Antibody Fv edits against the peptide chaperone PqqD

The target was PqqD, a bacterial peptide chaperone involved in pyrroloquinoline quinone biosynthesis. The site combined helical surfaces with neighbouring strands and loops, including the N-terminus. All structures and effects on binding described here were computed, not measured, and may be mistaken.

Target sequence: MNNNVGLQRTDIVEIDPTFLFRWEEPQRAYVLLYPEGLVKLNSTAGEILAVVAQTVAVGDLLDNFIAKYNNPDIEDDILTFLEASNERGWVRIKR

Starting Fv: VH: EVKLHQSGAELVNPGASVKISCKAPGYTFTNDKMEWVKQRPGHGLEWIGEIDLKKGKTNYNEKFKDKATFTADTSSNTAYMQLSSLTSDDSAVYYCAKSFEYYWGQGTTVTVSS VL: DIELTQSPSSMYASLGERVTITCKASQDIFNFLNWFQQKPGKSPKTLIYHADQLADGVPSRFSGSGSGQDYSLIISSLEFEDMGIYYCLQDVKRPYTFGGGTKLELK

Computed backbone of the complex, before any changes:
């Protein structure tokens, strides 16, 4: 049995409360704001975090984007981003 | 000034082990990862792996999982990498880096005698 | 593993010239792209992190751009001290991987 598990479809993800997620007009991008600065997000990262901001199950987030882009192949990219975001403390996981 | 200080050069016999230290300053950045990198002449840079200095969690590049072992001493803000069963392929400069967003150590040259 | 392809592998440039070095990722890396400078006999020095953020103490003639799979390091006006090897690195997905490097030499 492979116990090397990343995010599960039942995991709940949300933006960590130490960050403020918003569109930043001078940057022309979504950003994460924190006391020491900001993180500029590319358009795909911004779209993903806009859904995460609603506090959502990973499975529902994946289904949303697969349906929106009619492309099941984006699942790995989304999971990769969510895991990297969790590592940076941008996104927290509630199990 | 150098922000990460590594231990000095090592000349060692094949089959031996070596332990490289990397001392960080006493303040904390937003990312607590210490990264380890190998550079051989003509081979560019290779990521060996990382250790979270506060939690002790390690992640190894599969290529190095049987070669390198990471530890940390939080009281001295020092990370360590032990390289085991040394061969000539392990002769390289080894770097530590703070989360790749910040500073690199000065490097530690390991030479495995033939 | 995510492959990073740097171009060019080496180049000559004149003082004052605008220099562009590119790094192409095999998949979207979400701006988790860092640039380092390494001078002969020295350790790498962080220039840019998260694609376009200038590291502390780095001259403003350096900038980063790009998103998705395509990234660039730009030196707006080359100075003598800018000679060396430049590397990109992705830190989105383990194992973290470096580009092959770009050697920048004075013409």
């Amino acid at each position: 049995m492979n116990n090397n598990v990343g995010l599960q479809r039942t995991d709940i993800v949300e933006i960590d409360p130490t960050f403020l997620f918003r569109w930043e007009e001078p940057q022309r991008a979504y950003v994460l704001l924190y006391p020491e600065g900001l993180v500029k997000l590319n358009s795909t990262a911004g779209e993903i975090l806009a859904v995460v901001a609603q506090t959502v199950a990973v499975g529902d987030l994946l289904d949303n984007f697969i349906a929106k882009y009619n492309n099941p192949d984006i699942e790995d990219d989304i999971l990769t981003f969510l895991e990297a975001s969790n590592e940076r403390g941008w996104v927290r996981i509630k199990r | 000034e150098v922000k990460l200080h590594q231990s000095g050069a090592e000349l060692v016999n094949p089959g031996a082990s070596v332990k490289i230290s990397c001392k960080a300053p006493g303040y904390t950045f937003t990312n607590d990862k210490m990264e380890w990198v190998k550079q051989r002449p003509g081979h560019g840079l290779e990521w060996i792996g990382e250790i979270d200095l506060k939690k002790g969690k390690t992640n190894y590049n599969e290529k190095f999982k049987d070669k390198a072992t990471f530890t940390a001493d939080t009281s001295s803000n020092t990370a360590y990498m032990q390289l085991s069963s040394l061969t000539s392929d392990d002769s390289a400069v080894y770097y530590c880096a703070k989360s790749f967003e910040y500073y690199w150590g000065q490097g530690t040259t390991v030479t495995v005698s033939s | 593993d995510i492959e990073l392809t740097q171009s060019p592998s080496s180049m000559y440039a004149s003082l004052g010239e605008r220099v562009t070095i590119t790094c192409k990722a095999s998949q979207d890396i979400f701006n988790f792209l860092n640039w380092f400078q390494q001078k002969p006999g020295k350790s790498p020095k962080t220039l840019i992190y998260h694609a376009d953020q200038l590291a502390d103490g780095v001259p403003s003639r350096f900038s980063g751009s790009g998103s998705g799979q395509d990234y660039s390091l730009i030196i707006s006006s080359l100075e003598f001290e800018d000679m060396g090897i430049y590397y990109c690195l992705q830190d989105v997905k383990r194992p973290y991987t470096f580009g092959g490097g770009t050697k920048l030499e004075l013409k």

Heavy- and light-chain residues carry the prefixes H: and L: and are numbered sequentially along each chain; residues without a prefix belong to the target.

In the starting design, the first lead, L:Phe30 packed against Thr44, Ala45, Asp77 and Phe81, and L:Phe32 against Phe81, Ala84, Arg88 and Trp90. L:His50 lay on Val39 and Trp90, and L:Asp28 hydrogen-bonded to Asn42. Salt bridges joined L:Asp91 to Arg88, L:Lys93 to Asp76, and both L:Arg94 and H:Lys33 to Glu87.

Trial 1 combined L:F30V and L:F32Y in CDR-L1 with L:K93T in CDR-L3, and came out far behind the start in the prediction. No reliable complex was obtained. Valine offered less surface than the ring beside Phe81, tyrosine added a hydroxyl to a largely hydrophobic contact, and threonine could not form the salt bridge to Asp76. Any of these could have been responsible.

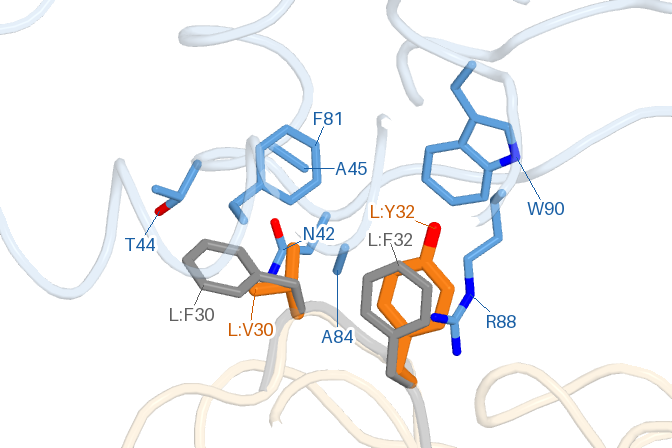
L:F30V and L:F32Y on the earlier pose near Phe81, Arg88 and Trp90, with old side chains gray, new ones orange and target residues blue. These views use one predicted model apiece and draw its polar contacts as dashes; only those that persist from model to model count as bonds in the text.

Trial 2 introduced H:G56A and H:K57Y in CDR-H2, giving a better predicted binder that became the current lead. Neither original residue had touched the target consistently. H:Tyr57 now packed against Asn3, which H:Ala56 only grazed. The broad ring may have suited the N-terminal loop better than a flexible lysine, although the edits were not tested separately.

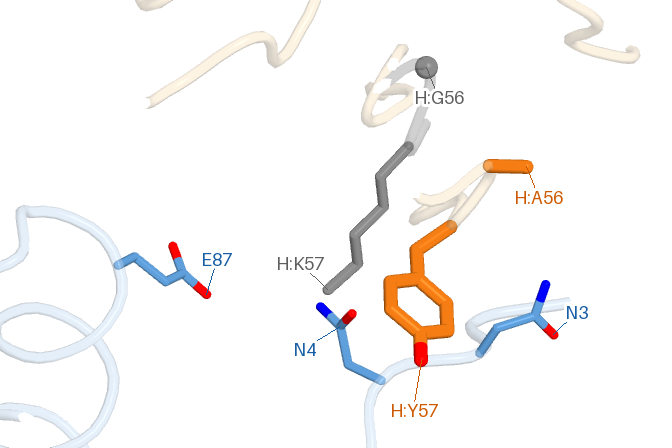
H:K57Y and H:G56A with Asn3, Asn4 and Glu87.

In trial 3, H:D32Y in CDR-H1 and H:F100P in CDR-H3 came out ahead in the prediction, and both were carried forward. H:Pro100 packed against Arg88, where phenylalanine had made no steady contact, while H:32 stayed out of contact. The compact, rigid proline may have fitted the loop against the arginine, and removing the aspartate may have eased repulsion from the acidic helix. L:Asp91 lost a backbone hydrogen bond with Arg88 but kept its salt bridge.

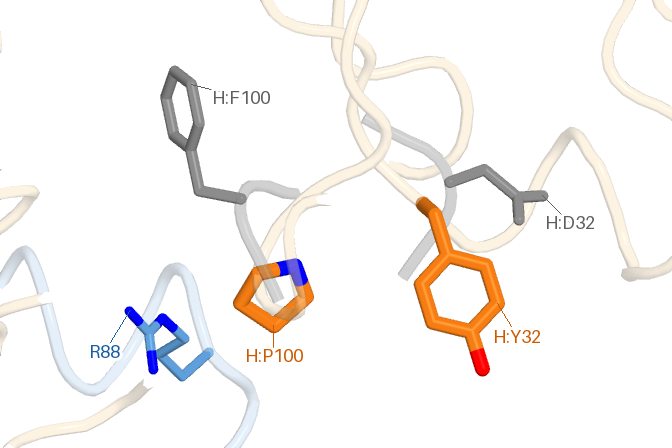
H:F100P and H:D32Y with Arg88, the old binder superimposed on the new pose.

Trial 4 made H:N59R, H:P100A and L:F30S, a set expected to hurt binding severely. The binder could not be placed with confidence. Small, polar serine was an unlikely substitute for the ring covering Thr44, Ala45 and Phe81. However, alanine also replaced the proline on Arg88, and arginine added bulk and charge near Asn2 to Asn4, so the cause remained unresolved.

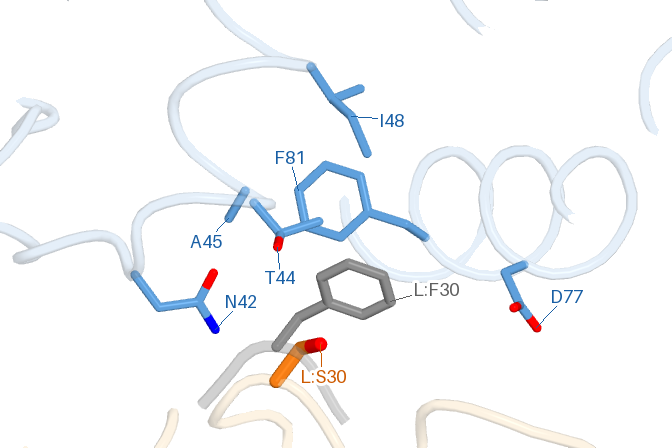
L:F30S with Thr44, Ala45, Asp77 and Phe81.

Trial 5 paired H:A56G with L:Q53E in CDR-L2 and finished level with the current lead in the prediction, so neither edit was kept. Glycine gave up a faint contact with Met1, and glutamate brushed Leu38 as glutamine had. A hydrogen bond that H:Tyr57 made to Glu87 in the current lead disappeared, as did the close approach of H:Asp52 to that like-charged residue. These changes may have offset each other.

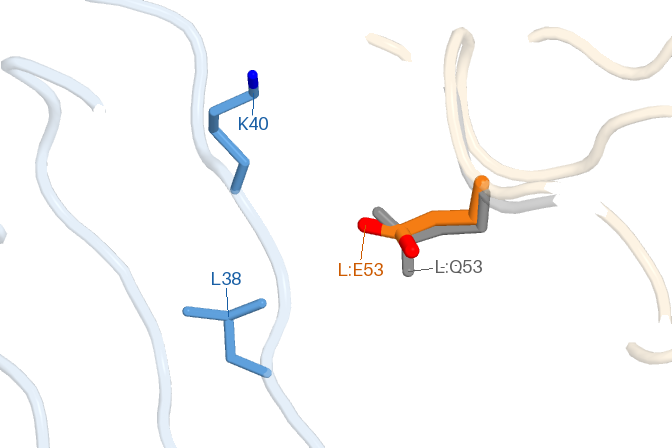
L:Q53E with Leu38 and Lys40.

The edits of trial 6, H:Y32N, H:P100Y and L:V92I, were expected to make little difference and were not retained. Tyrosine packed on Arg88 in place of proline, isoleucine on Thr80 in place of valine, and H:32 still made no steady contact. Proline therefore seemed not to be unique in serving Arg88. The hydrogen bonds from H:Tyr57 to Glu87 and L:Asp28 to Asn42 were lost, along with the repulsive pairing of H:Asp52 and Glu87.

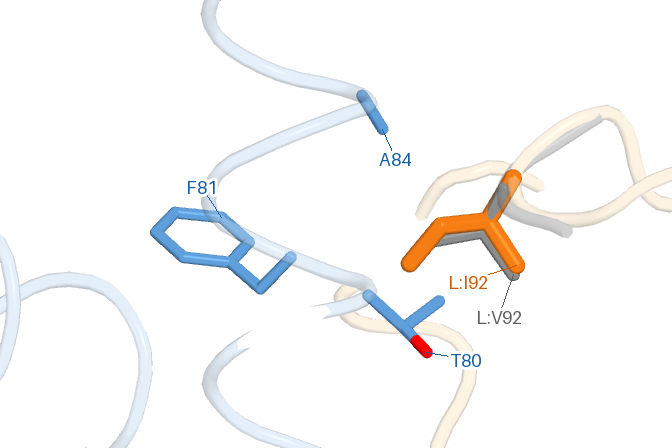
L:V92I with Thr80, Phe81 and Ala84.

Trial 7, comprising H:Y57I, L:F30I and L:N31D, produced a much poorer predicted binder. No dependable pose emerged. Isoleucine at H:57 could not reproduce the tyrosine's hydrogen bond to Glu87, and aspartate put a charge where L:Asn31 had skimmed Lys40, Leu41 and Asn42. Isoleucine at L:30 was hydrophobic but branched. Together with the valine and serine variants, this suggested a preference for a flat ring there, though each had other edits alongside.

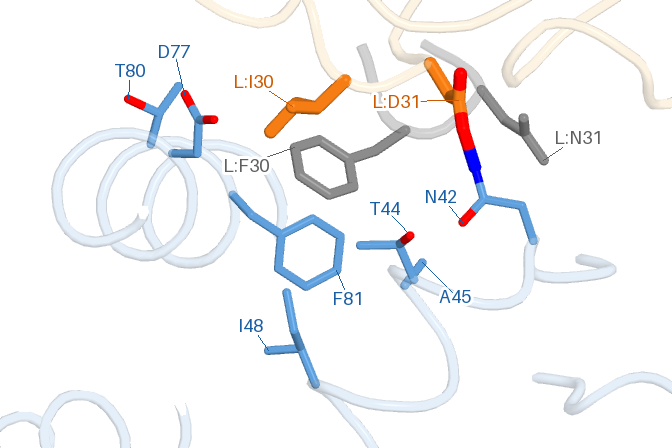
L:F30I and L:N31D with Asn42, Thr44, Ala45 and Phe81.

With H:Y57K and L:V92L, trial 8 came out about even in the prediction, and the current lead stood. The restored lysine only grazed Met1 and Asn2, whereas tyrosine had packed on Asn4 and bonded to Glu87. Leucine maintained the contact with Thr80. Unless leucine masked a loss, H:Tyr57 mattered less in this design than trial 2 had suggested.

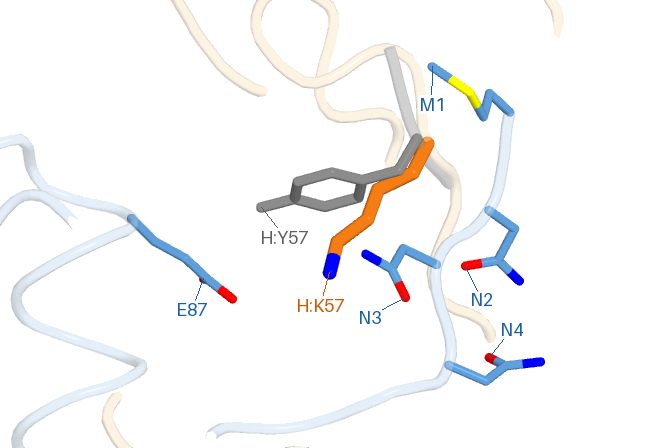
H:Y57K with Met1 to Asn4 and Glu87.

Trial 9 brought together H:K33H, H:D52G and H:K55N, and fell behind in the prediction. None of the new residues held a contact with the target. Glycine removed the like charge near Glu87, but both lysines that had lightly touched Glu87 were also gone, and H:Tyr57 lost its hydrogen bond there. Losing positive charge near this glutamate may have outweighed the gains, which included H:Tyr57 on Asn3, H:Tyr60 on Met1 and the returning backbone bond between L:Asp91 and Arg88.

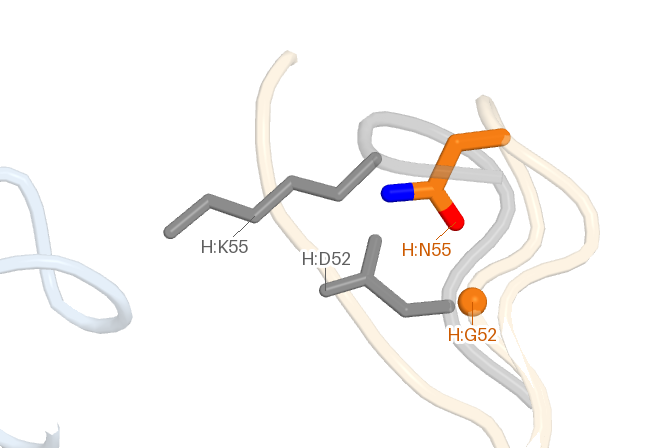
H:K55N and H:D52G, the old binder superimposed on the new pose, with no target residue near enough to draw.

In trial 10, H:N59H, L:F32N and L:Q53A yielded a far poorer predicted binder. The Fv adopted a different pose. L:Asn32 lay against Lys40 and hydrogen-bonded to its backbone, away from the patch of Phe81, Ala84, Arg88 and Trp90 that phenylalanine had covered. The other two positions lost only marginal contacts, so removal of the ring was the likeliest cause.

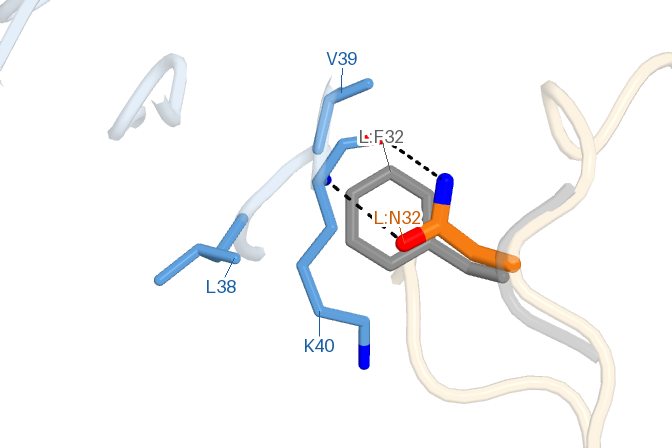
L:F32N with Leu38, Val39 and Lys40, the old binder superimposed on the new pose.

Trial 11 tested H:A56V with L:D91G, and the pair was expected to hurt greatly. The complex had no trustworthy pose. Glycine removed the carboxylate that paired with Arg88 and may have loosened CDR-L3. This seemed a likelier explanation than the change at H:56, which had only brushed Met1, although a bulkier valine could have strained CDR-H2.

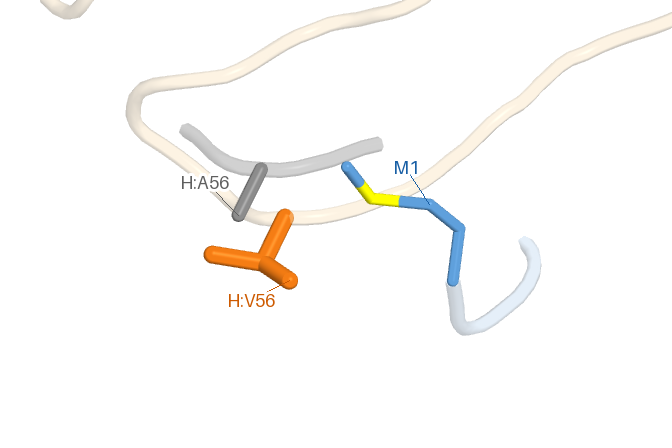
H:A56V with Met1.

Trial 12 applied H:P100A, L:N31I and L:K93A, and came out far behind in the prediction. Its placement on the target was uncertain. Alanine at L:93 could neither pair with Asp76 nor offer lysine's long chain to Thr80, and isoleucine removed a polar amide beside Lys40 to Asn42. Both H:P100A and loss of L:Lys93 had appeared in earlier large setbacks, but neither had been isolated.

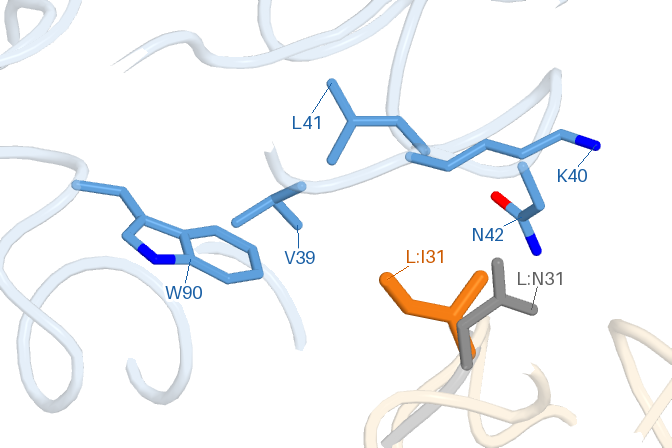
L:N31I on the earlier pose, with Lys40, Leu41, Asn42 and Trp90.

Trial 13 joined H:K55H to L:F30Y and gave a poorer predicted binder. L:Tyr30 kept the packing on Thr44, Ala45 and Phe81 but lost Asp77, and L:Val92 no longer packed on Thr80. H:His55 lacked the lysine's light contacts with Asn86 and Glu87. The ring apparently preserved the pose, while the added hydroxyl, the lost charge or both may have accounted for the decline.

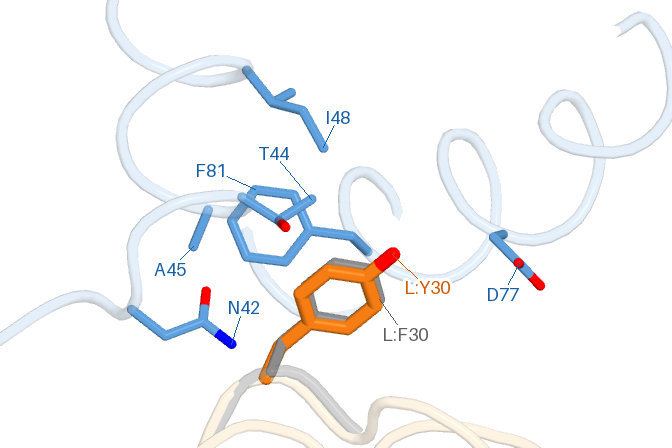
L:F30Y with Thr44, Ala45, Asp77 and Phe81.

The combination of H:A56G, H:N59T and L:D52Y in trial 14 was expected to help, and it became the current lead. In CDR-L2, L:Tyr52 packed against Lys40, which aspartate had scarcely reached, and L:Gln53 gained a hydrogen bond to Tyr34. The heavy-chain edits shed faint N-terminal contacts, and both the H:Asp52 repulsion and the H:Tyr57 hydrogen bond at Glu87 disappeared. A ring lying along the lysine's aliphatic chain was a plausible source of the gain, though this was not isolated.

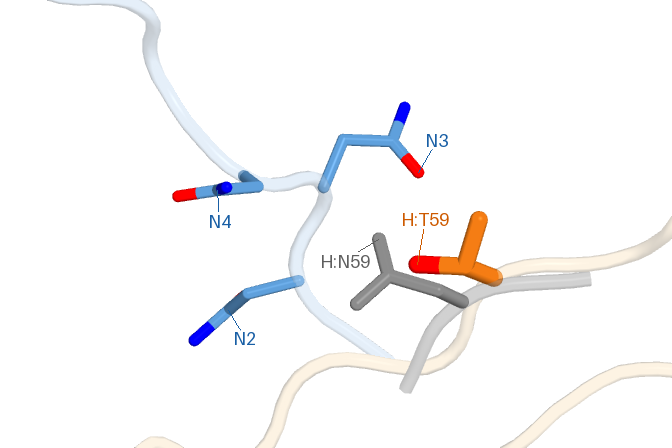
H:N59T with Asn2, Asn3 and Asn4.

Trial 15 made H:K55R, L:F30M and L:F32Y, and the result was a much poorer predicted binder. The Fv shifted to another pose. H:Arg55 paired with Asp73, L:Met30 packed on Thr44, Tyr69 and Ile78, and L:Tyr32 lay on Ile74 while hydrogen-bonding to Asp77 and the Asp73 backbone. Neither light-chain position still covered Phe81, and the new polar contacts apparently did not compensate.

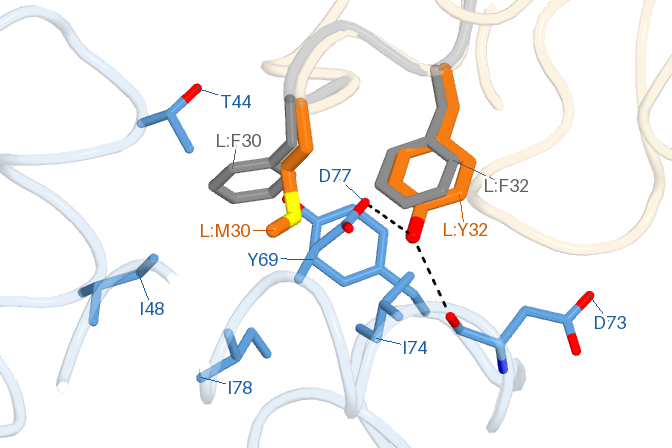
L:F30M and L:F32Y with Thr44, Tyr69, Asp73 and Asp77, the old binder superimposed on the new pose.

The best design was that of trial 14, a far better predicted binder than the start, with a confidently modelled interface. It carried H:D32Y, H:K57Y, H:N59T, H:F100P and L:D52Y.

Final Fv: VH: EVKLHQSGAELVNPGASVKISCKAPGYTFTNYKMEWVKQRPGHGLEWIGEIDLKKGYTTYNEKFKDKATFTADTSSNTAYMQLSSLTSDDSAVYYCAKSPEYYWGQGTTVTVSS VL: DIELTQSPSSMYASLGERVTITCKASQDIFNFLNWFQQKPGKSPKTLIYHAYQLADGVPSRFSGSGSGQDYSLIISSLEFEDMGIYYCLQDVKRPYTFGGGTKLELK

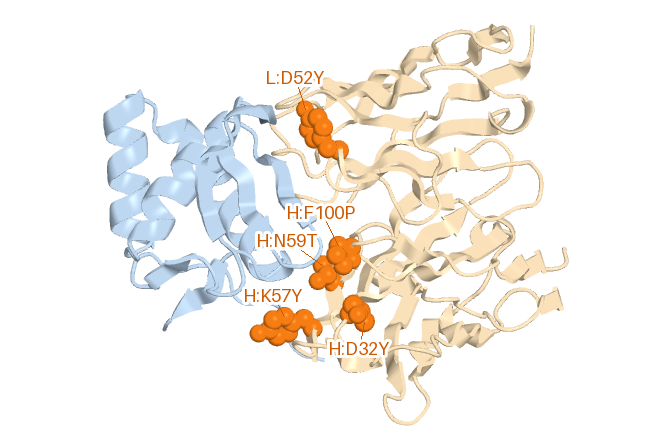
The final complex, with the target pale blue, the binder pale orange and side chains differing from the start as orange spheres.

Overall, the predictions favored an interface carried by the light chain, with phenylalanines at L:30 and L:32 covering the surface around Phe81 and Trp90. They favored complementary charges around it: L:Asp91 for Arg88, L:Lys93 for Asp76, and L:Arg94 and H:Lys33 for Glu87. The improved designs added packing at the edges, with tyrosine at L:52 on Lys40, proline at H:100 on Arg88 and, less certainly, tyrosine at H:57 on the N-terminus. Tyrosine also appeared acceptable at H:100, as did valine, isoleucine or leucine at L:92. Although edits were always tested in groups, the predictions argued against replacing either light-chain phenylalanine, even with tyrosine, or removing L:Asp91, L:Lys93 or the lysines near Glu87.